The target is a transcription elongation factor from Verrucomicrobium.

Target sequence: MNKEAVIQEIIAALTAQVEAYHRAARDAYAAATDPGSRAENKYDTRSLEASYLARGQAMRVAETEEALVAYRALRCRPLEAGEPAALGALVQLTGPEGVSCYFLGPTAGGTEVQHEGREILVITPSSPLGQLLVGAKVGSQVVLPGGRSGQRSQVVAVL

Starting minibinder: SRMSELYREYIRFLRFGLRKVRRLIRAYRRARRSGDSAEARELRSKLRRVREILKDLLEFLEEVFPDEDRDDLREIEEVIRELEAL

The two are predicted to dock like this:
């Protein structure tokens, strides 16, 4: 498992997402200003209202661009054996539902990427799962959120 | 940059909407001068909503695009001031 390759996959995923948000914002503007629409009346504020609604997509573009800056600046050293999981760690667990892989990233929690046939979920240290994994070592047992009560997963790698 | 491109597109689109707002303001003033109280009340209600939308959009543009030329925001500010004077 190559941690630098995982970070590049995260950057690629965020890049694709910012392009999609940008297209969504442009499409919203185009739909609202179509000159072939029906006769105008003095109460028509549809284009202003479309601007208001499209601001959410523009905010998502800005947020994702900030995430890209963070990941492009991210420097992760290889961890030594026995080191606990922290920001920049790649954590692998095994449990009743099989193997799961997480990257402890500075932002963009919820991003999913593929590496060497495995799905890796980006989580932040402040998230519920991140709080459980920060400080964990190989051999640590954790109860994953959303699992059945009492089910445990074991940390099998921290990179 | 992608952010600057998005900003310019947003400003272009918003200016299209501002032209429509200025027409609403003129319609309101006409209704007031002619004594059409029902139309004036309806337009005033809509213009109050438009004023709040424009204030929110100005705040959004300042927050999300802090590195862009503020001269582009002058027209929005002028229309807000005009709405506040009604």
């Amino acid at each position: 498992m190559n941690k630098e390759a995982v970070i590049q996959e995260i950057i690629a995923a965020l890049t694709a997402q910012v392009e999609a948000y940008h297209r969504a914002a442009r499409d919203a503007y185009a739909a609202a200003t179509d000159p072939g629409s029906r006769a105008e009346n003095k109460y028509d504020t549809r284009s202003l209202e479309a601007s208001y609604l499209a601001r959410g997509q523009a905010m998502r573009v800005a947020e994702t661009e900030e995430a890209l800056v963070a990941y492009r600046a991210l420097r992760c050293r290889p961890l030594e054996a026995g080191e606990p999981a922290a920001l920049g760690a790649l954590v692998q667990l095994t449990g009743p539902e099989g193997v799961s892989c997480y990257f402890l990233g500075p932002t963009a929690g919820g991003t999913e990427v593929q590496h060497e046939g495995r799905e890796i979920l980006v989580i932040t240290p402040s998230s519920p799962l991140g709080q459980l994994l920060v400080g964990a070592k190989v051999g640590s047992q954790v109860v994953l959120p959303g699992g059945r009560s009492g089910q445990r997963s074991q940390v099998v790698a921290v990179l | 940059s992608r952010m600057s491109e998005l900003y310019r597109e947003y400003i272009r689109f918003l200016r299209f909407g501002l032209r429509k707002v200025r027409r609403l303001i003129r319609a309101y003033r006409r209704a007031r001068r002619s004594g059409d109280s029902a139309e004036a009340r309806e337009l005033r209600s809509k213009l109050r909503r438009v004023r709040e939308i424009l204030k929110d959009l100005l705040e959004f543009l300042e927050e999300v695009f802090p590195d862009e030329d503020r001269d582009d925001l002058r027209e929005i500010e002028e229309v807000i001031r005009e709405l506040e004077a009604l």

All structures and binding changes described here are computed predictions, not measurements.

Q: Binder K20, on the first helix, forms a salt bridge with target D44. Is the K20E variant a gain, a loss or neutral for binding?

A: A large predicted gain, and it becomes the running best. E20 rests against target T45 and S47, hydrogen-bonding to S47 and to the backbone of R46, S47 and L48. These residues begin a helix, whose exposed backbone NH groups probably suit a carboxylate far better than a lysine.

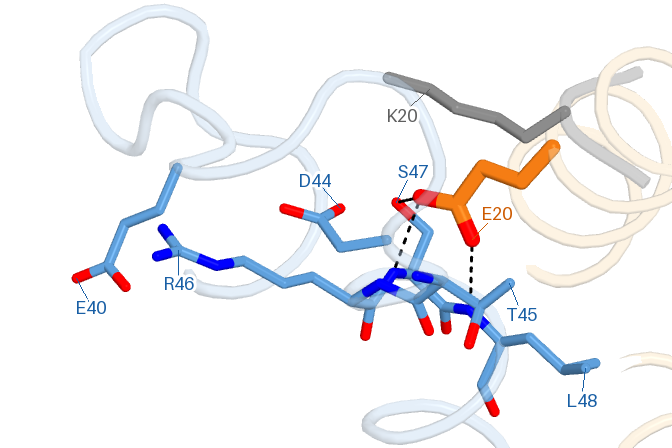
K20E near target D44 to L48, with the old side chain gray, the new one orange and target residues blue. In every panel, a dashed line is a polar contact in that particular model; the discussion ignores those that don't recur across predictions.

Q: Binder R2 touches target V18 and E65, Y10 hydrogen-bonds to target S51's backbone, L24 meets target Y43 and T45, and I53 meets target L48 and Y52. How would R2L+Y10H+L24I+I53L fare?

A: Likely on par with the running best, which stays. H10 keeps the backbone bond, L53 keeps both partners, I24 retains target Y43, and L2 shifts to target H22. Preserving similar contacts may explain the tolerance.

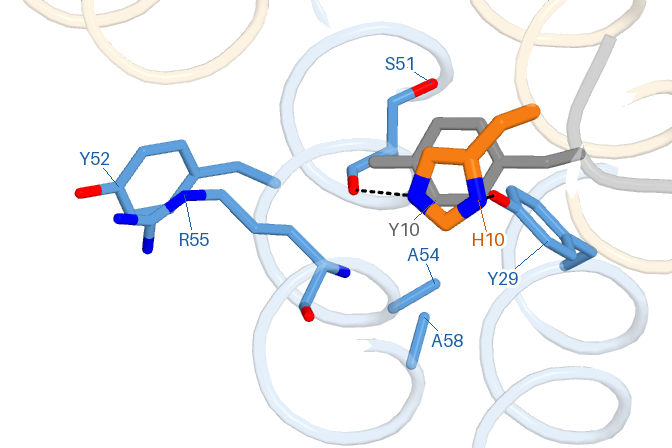
Y10H beside target Y29, S51, A54 and R55.

Q: Binder Y10 and E20 bond to the target backbone, L24 lies against target Y43 and T45, and R30 has no steady partner. Does Y10L+E20K+L24F+R30D compromise binding?

A: Yes, severely in the prediction, and the binder cannot be placed reliably. Reversing K20E probably contributes, and leucine cannot supply Y10's hydrogen bond.

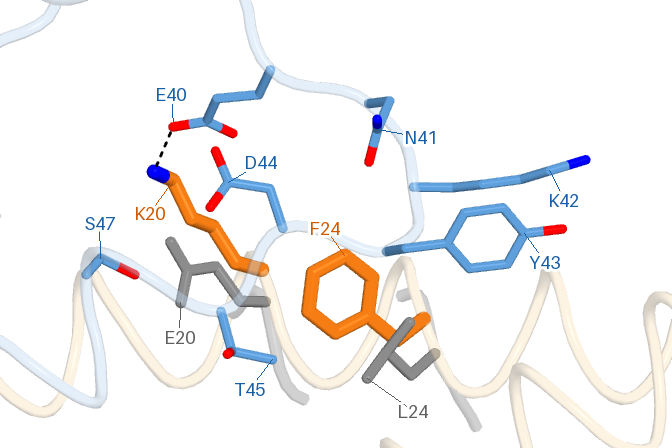
E20K and L24F near target Y43, D44, T45 and S47.

Q: Binder G17 grazes target S47 and L48, I53 contacts target L48 and Y52, and Y10 and E20 hold the target backbone. Does binding rise after Y10R+G17L+E20D+I53Q?

A: No, predicted binding falls sharply, leaving no dependable arrangement. Aspartate may be too short to replace E20, and L17 may crowd the target helix, but neither is tested alone.

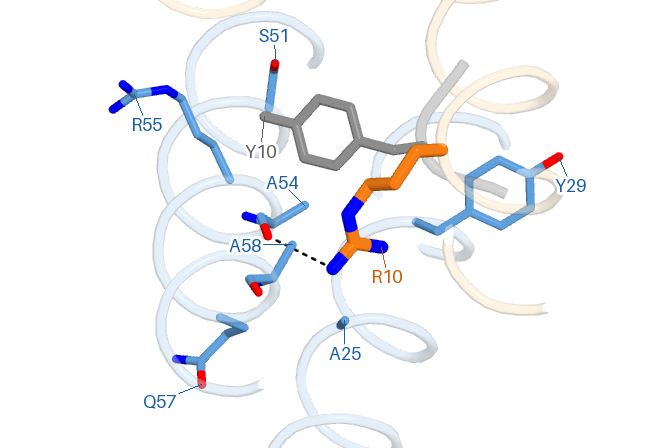
Y10R among target Y29, S51, R55 and A58.

Q: Binder F60, on the second helix, sits against target R55, A58 and M59. Is binding worse or better with F60Y?

A: Much worse, by prediction. Y60 keeps those neighbors and adds a hydrogen bond to target R55's backbone, while binder E5 and E9 lose target H22. The contacts do not readily explain so large a drop, though partly burying a hydroxyl could be costly.

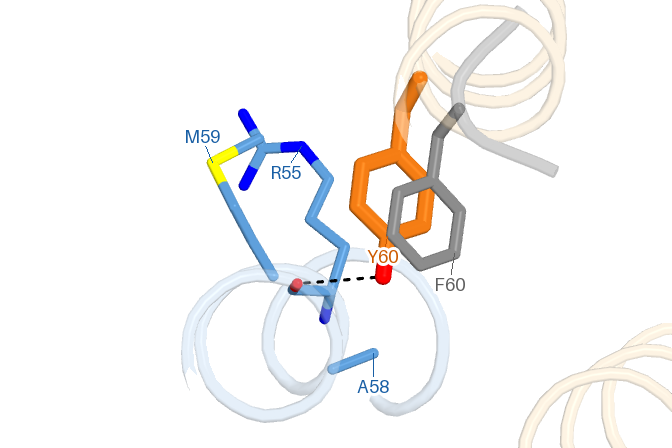
F60Y against target R55, A58 and M59.

Q: Binder E9 contacts target H22 and R26, E20 caps the target helix, R49 pairs with target E49, and L57 touches target Y52. Is E9Q+E20M+R49I+L57F a gain, a loss or neutral?

A: A large computed loss, with no trustworthy binding geometry. Methionine cannot reproduce E20's hydrogen bonds, and isoleucine cannot form R49's salt bridge, so both may contribute.

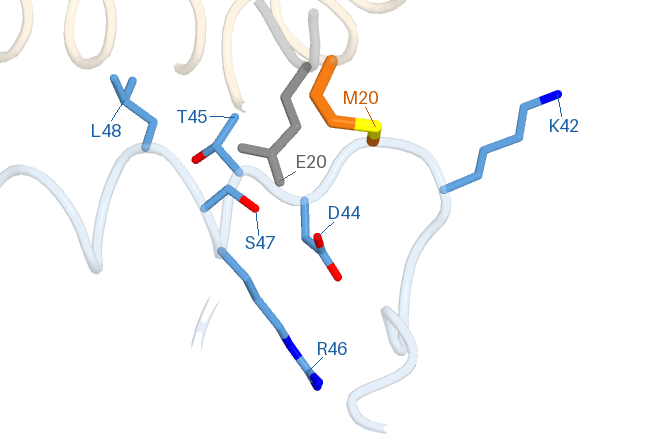
E20M near target T45 to L48, with the variant laid onto the earlier design's pose.

Q: Binder R2 contacts target V18 and E65, F13 meets target Y29 and T33, V50 meets target L48, and R30 lacks a stable contact. How would R2I+F13V+R30E+V50I fare?

A: It is expected to match the running best and is not kept. I2 touches target H22 and E65, V13 retains its partners and adds target S51, and I50 stays on target L48. Neither R2's salt bridge nor F13's ring appears essential.

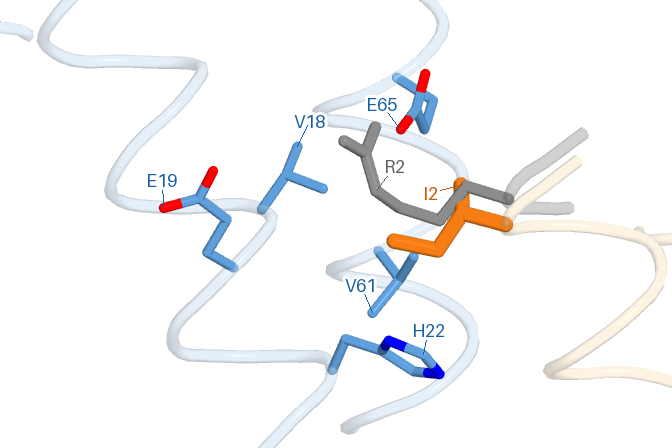
R2I near target V18, H22 and E65.

Q: Binder M3 touches target V61, A62 and E65, and R23 bonds to the backbone of target K42 and D44. E20 caps the target helix, and R49 pairs with target E49. Does M3K+E20Q+R23V+R49K compromise binding?

A: Yes, heavily in the model, which finds no convincing placement. Glutamine has glutamate's reach without its charge, and valine cannot make R23's bonds, so the hold around the target loop plausibly suffers.

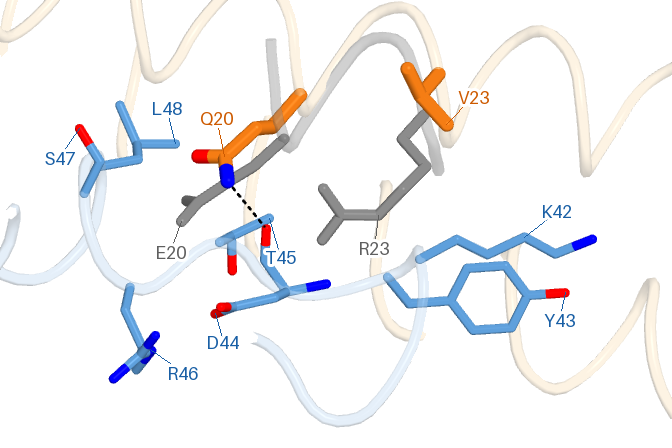
E20Q and R23V beside target K42 to L48.

Q: Binder E5 touches target H22, F13 meets target Y29 and T33, L24 meets target Y43 and T45, and V64 skims target A58, M59 and A62. Does binding rise after E5T+F13W+L24G+V64F?

A: No, it is predicted to fall steeply, and the binder's position becomes uncertain. Glycine removes a packing side chain and may loosen the helix, while the larger rings may not fit.

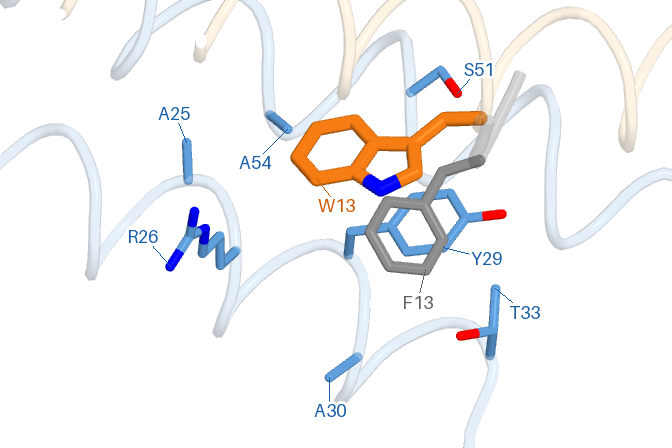
F13W near target Y29, T33 and S51.

Q: Binder K46 only brushes target Y43 and T45. Is binding worse or better with K46N?

A: Neither; predicted binding is about the same, and the running best stands. N46 brushes just target Y43, suggesting that this position contributes little here.

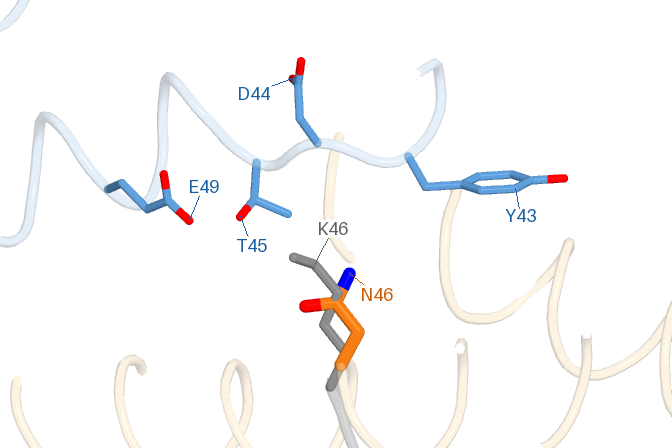
K46N beside target Y43, D44, T45 and E49.

Q: Binder R2 contacts target V18 and E65, F13 meets target Y29 and T33, I53 meets target L48 and Y52, and L57 also touches Y52. Is R2I+F13N+I53M+L57I a gain, a loss or neutral?

A: A predicted gain, and all four mutations carry forward. I2 lies against target H22 and E65, and N13 keeps target Y29. M53 adds target E49, and I57 adds target S51. A closer fit along that target helix may help, although no mutation can be credited alone.

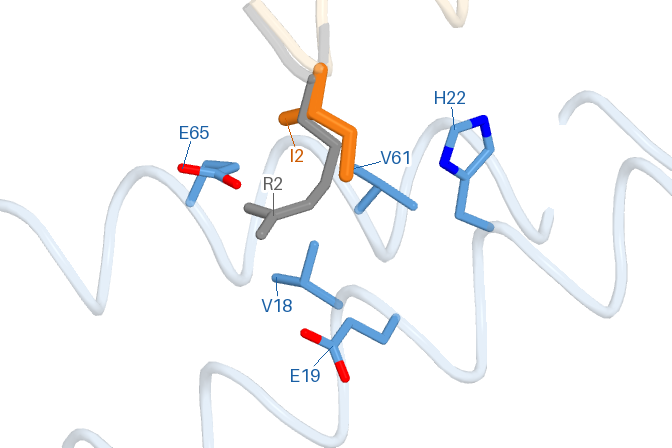
R2I among target V18, E19, H22, V61 and E65.

Q: Binder G17 grazes target S47 and L48, A27 has no steady partner, M53 meets target L48, E49 and Y52, and F60 meets target R55, A58 and M59. How would G17A+A27G+M53R+F60M fare?

A: Better, the model predicts, making it the new running best. A17 now nestles against target S47 and L48, G27 skims target Y43, R53 keeps only target Y52, and M60 retains F60's partners. Binder K46 and D56 gain hydrogen bonds to target Y43 and R55, respectively. Alanine may fill a small gap and steady the helix, and flexible methionine may fit its patch well, but their effects are not separated.

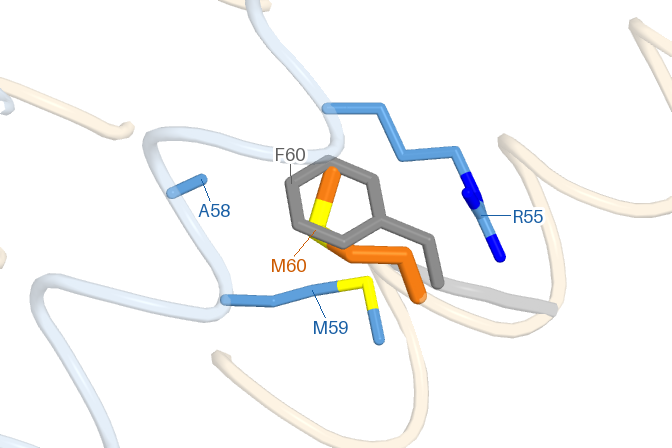
F60M against target R55, A58 and M59.

Q: Binder N13 touches target Y29, and L24 contacts target Y43 and T45, while F16 and G27 graze target S47 and Y43, respectively. Does N13I+F16H+L24V+G27A compromise binding?

A: Yes, predicted binding weakens. I13 adds target A32 and A50, and H16 and A27 remain marginal, but V24 hardly reaches the target loop. Lost packing from the shorter valine is a plausible cause.

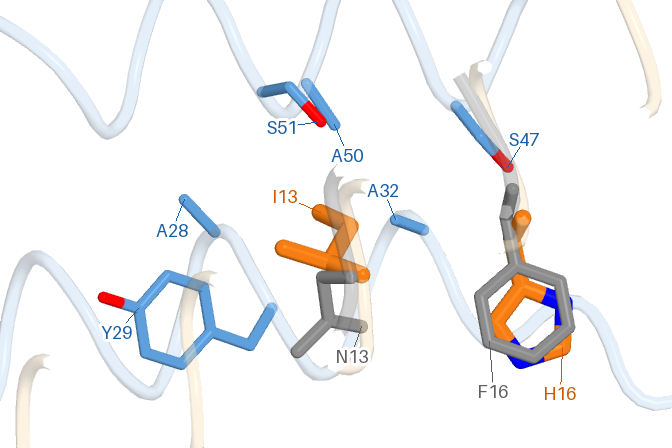
N13I and F16H near target Y29, A32, S47 and A50.

Q: Binder E20 caps the target helix, L43 rests on target Y43, and L14 and L54 lightly touch target S51 and L48, respectively. Does binding rise after L14W+E20G+L43K+L54H?

A: No, computed binding drops greatly, with no reliable complex. Glycine removes the capping carboxylate, and replacing three leucines may also disturb the binder's own core.

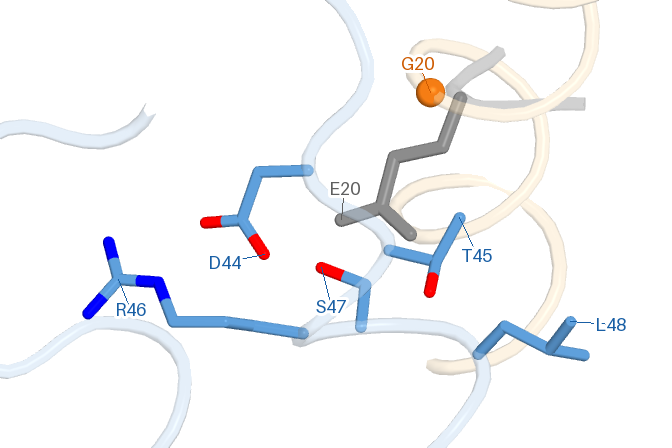
E20G near target D44 to L48, with the variant overlaid on the earlier design's pose.

Q: Binder R30 hydrogen-bonds to target Y43 but sits near the like charge of target K42. Is binding worse or better with R30E?

A: Neither, in the prediction, so R30 stays. E30 makes no lasting target contact, and relief from repulsion may offset the lost bond.

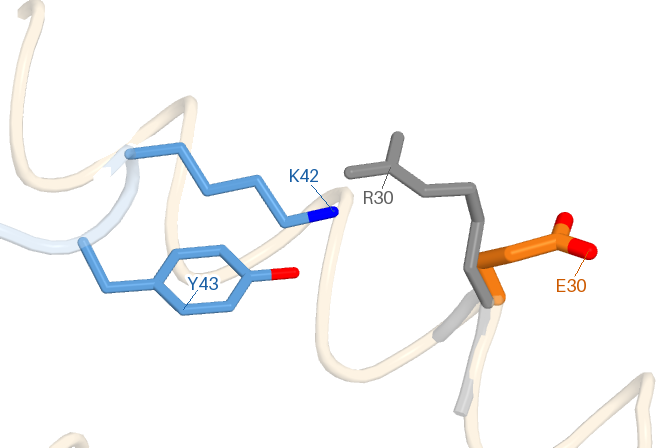
R30E beside target K42 and Y43.

Q: Binder Y10 bonds to target S51's backbone and touches target A54 and R55. L24 meets target Y43 and T45, while G27 skims Y43 and E39 hydrogen-bonds to it. Is Y10F+L24F+G27S+E39Y a gain, a loss or neutral?

A: A large predicted loss, with the binding geometry unresolved. Phenylalanine lacks Y10's bonding hydroxyl, though crowding around target Y43 could also be responsible.

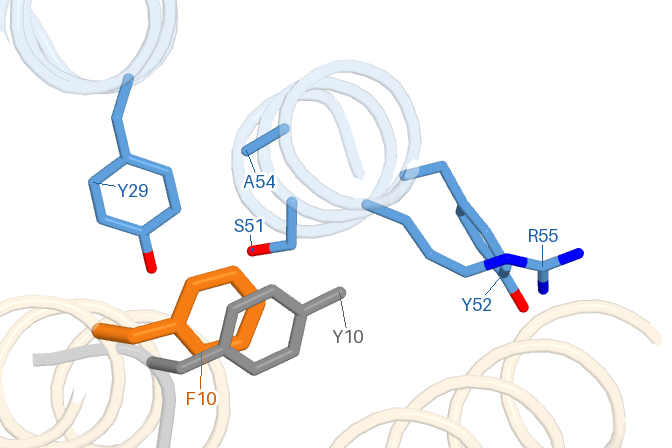
Y10F near target Y29, S51, A54 and R55.

The best design overall carries R2I+F13N+G17A+K20E+A27G+I53R+L57I+F60M and is predicted to bind far better than the start, with a confidently modelled interface.

Final sequence: SIMSELYREYIRNLRFALREVRRLIRGYRRARRSGDSAEARELRSKLRRVRERLKDILEMLEEVFPDEDRDDLREIEEVIRELEAL

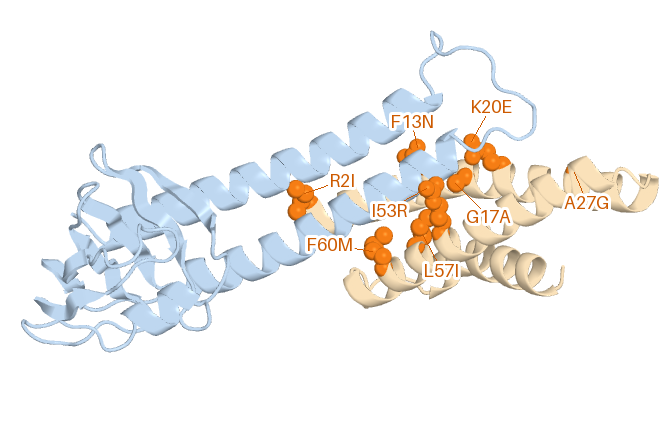
The final complex, with the target pale blue, the binder pale orange and side chains that differ from the start as orange spheres.

Q: What does this target want from a binder?

A: The predictions most clearly favor glutamate at binder position 20, facing the backbone of target R46 to L48. Every variant that replaces it fares far worse, though always alongside other mutations. They also appear to favor a hydrogen-bonding ring, tyrosine or histidine, at binder position 10 for target S51's backbone, and leucine or isoleucine at 24 against target Y43.

Around these anchors, the favored binder places a small A17 against target S47 and L48, aliphatic V50 and I57 against target L48 and Y52, and M60 against target R55, A58 and M59. Binder I2, M3 and L6 extend the nonpolar contact, while E5 and E9 pair with target R26. Binder positions 2, 13, 30, 46 and 53 accept some variety.

The predictions argue against tyrosine at binder position 60. Less certainly, since the mutations come in groups, they disfavor glycine, valine or phenylalanine at 24 and leucine, arginine or phenylalanine at 10.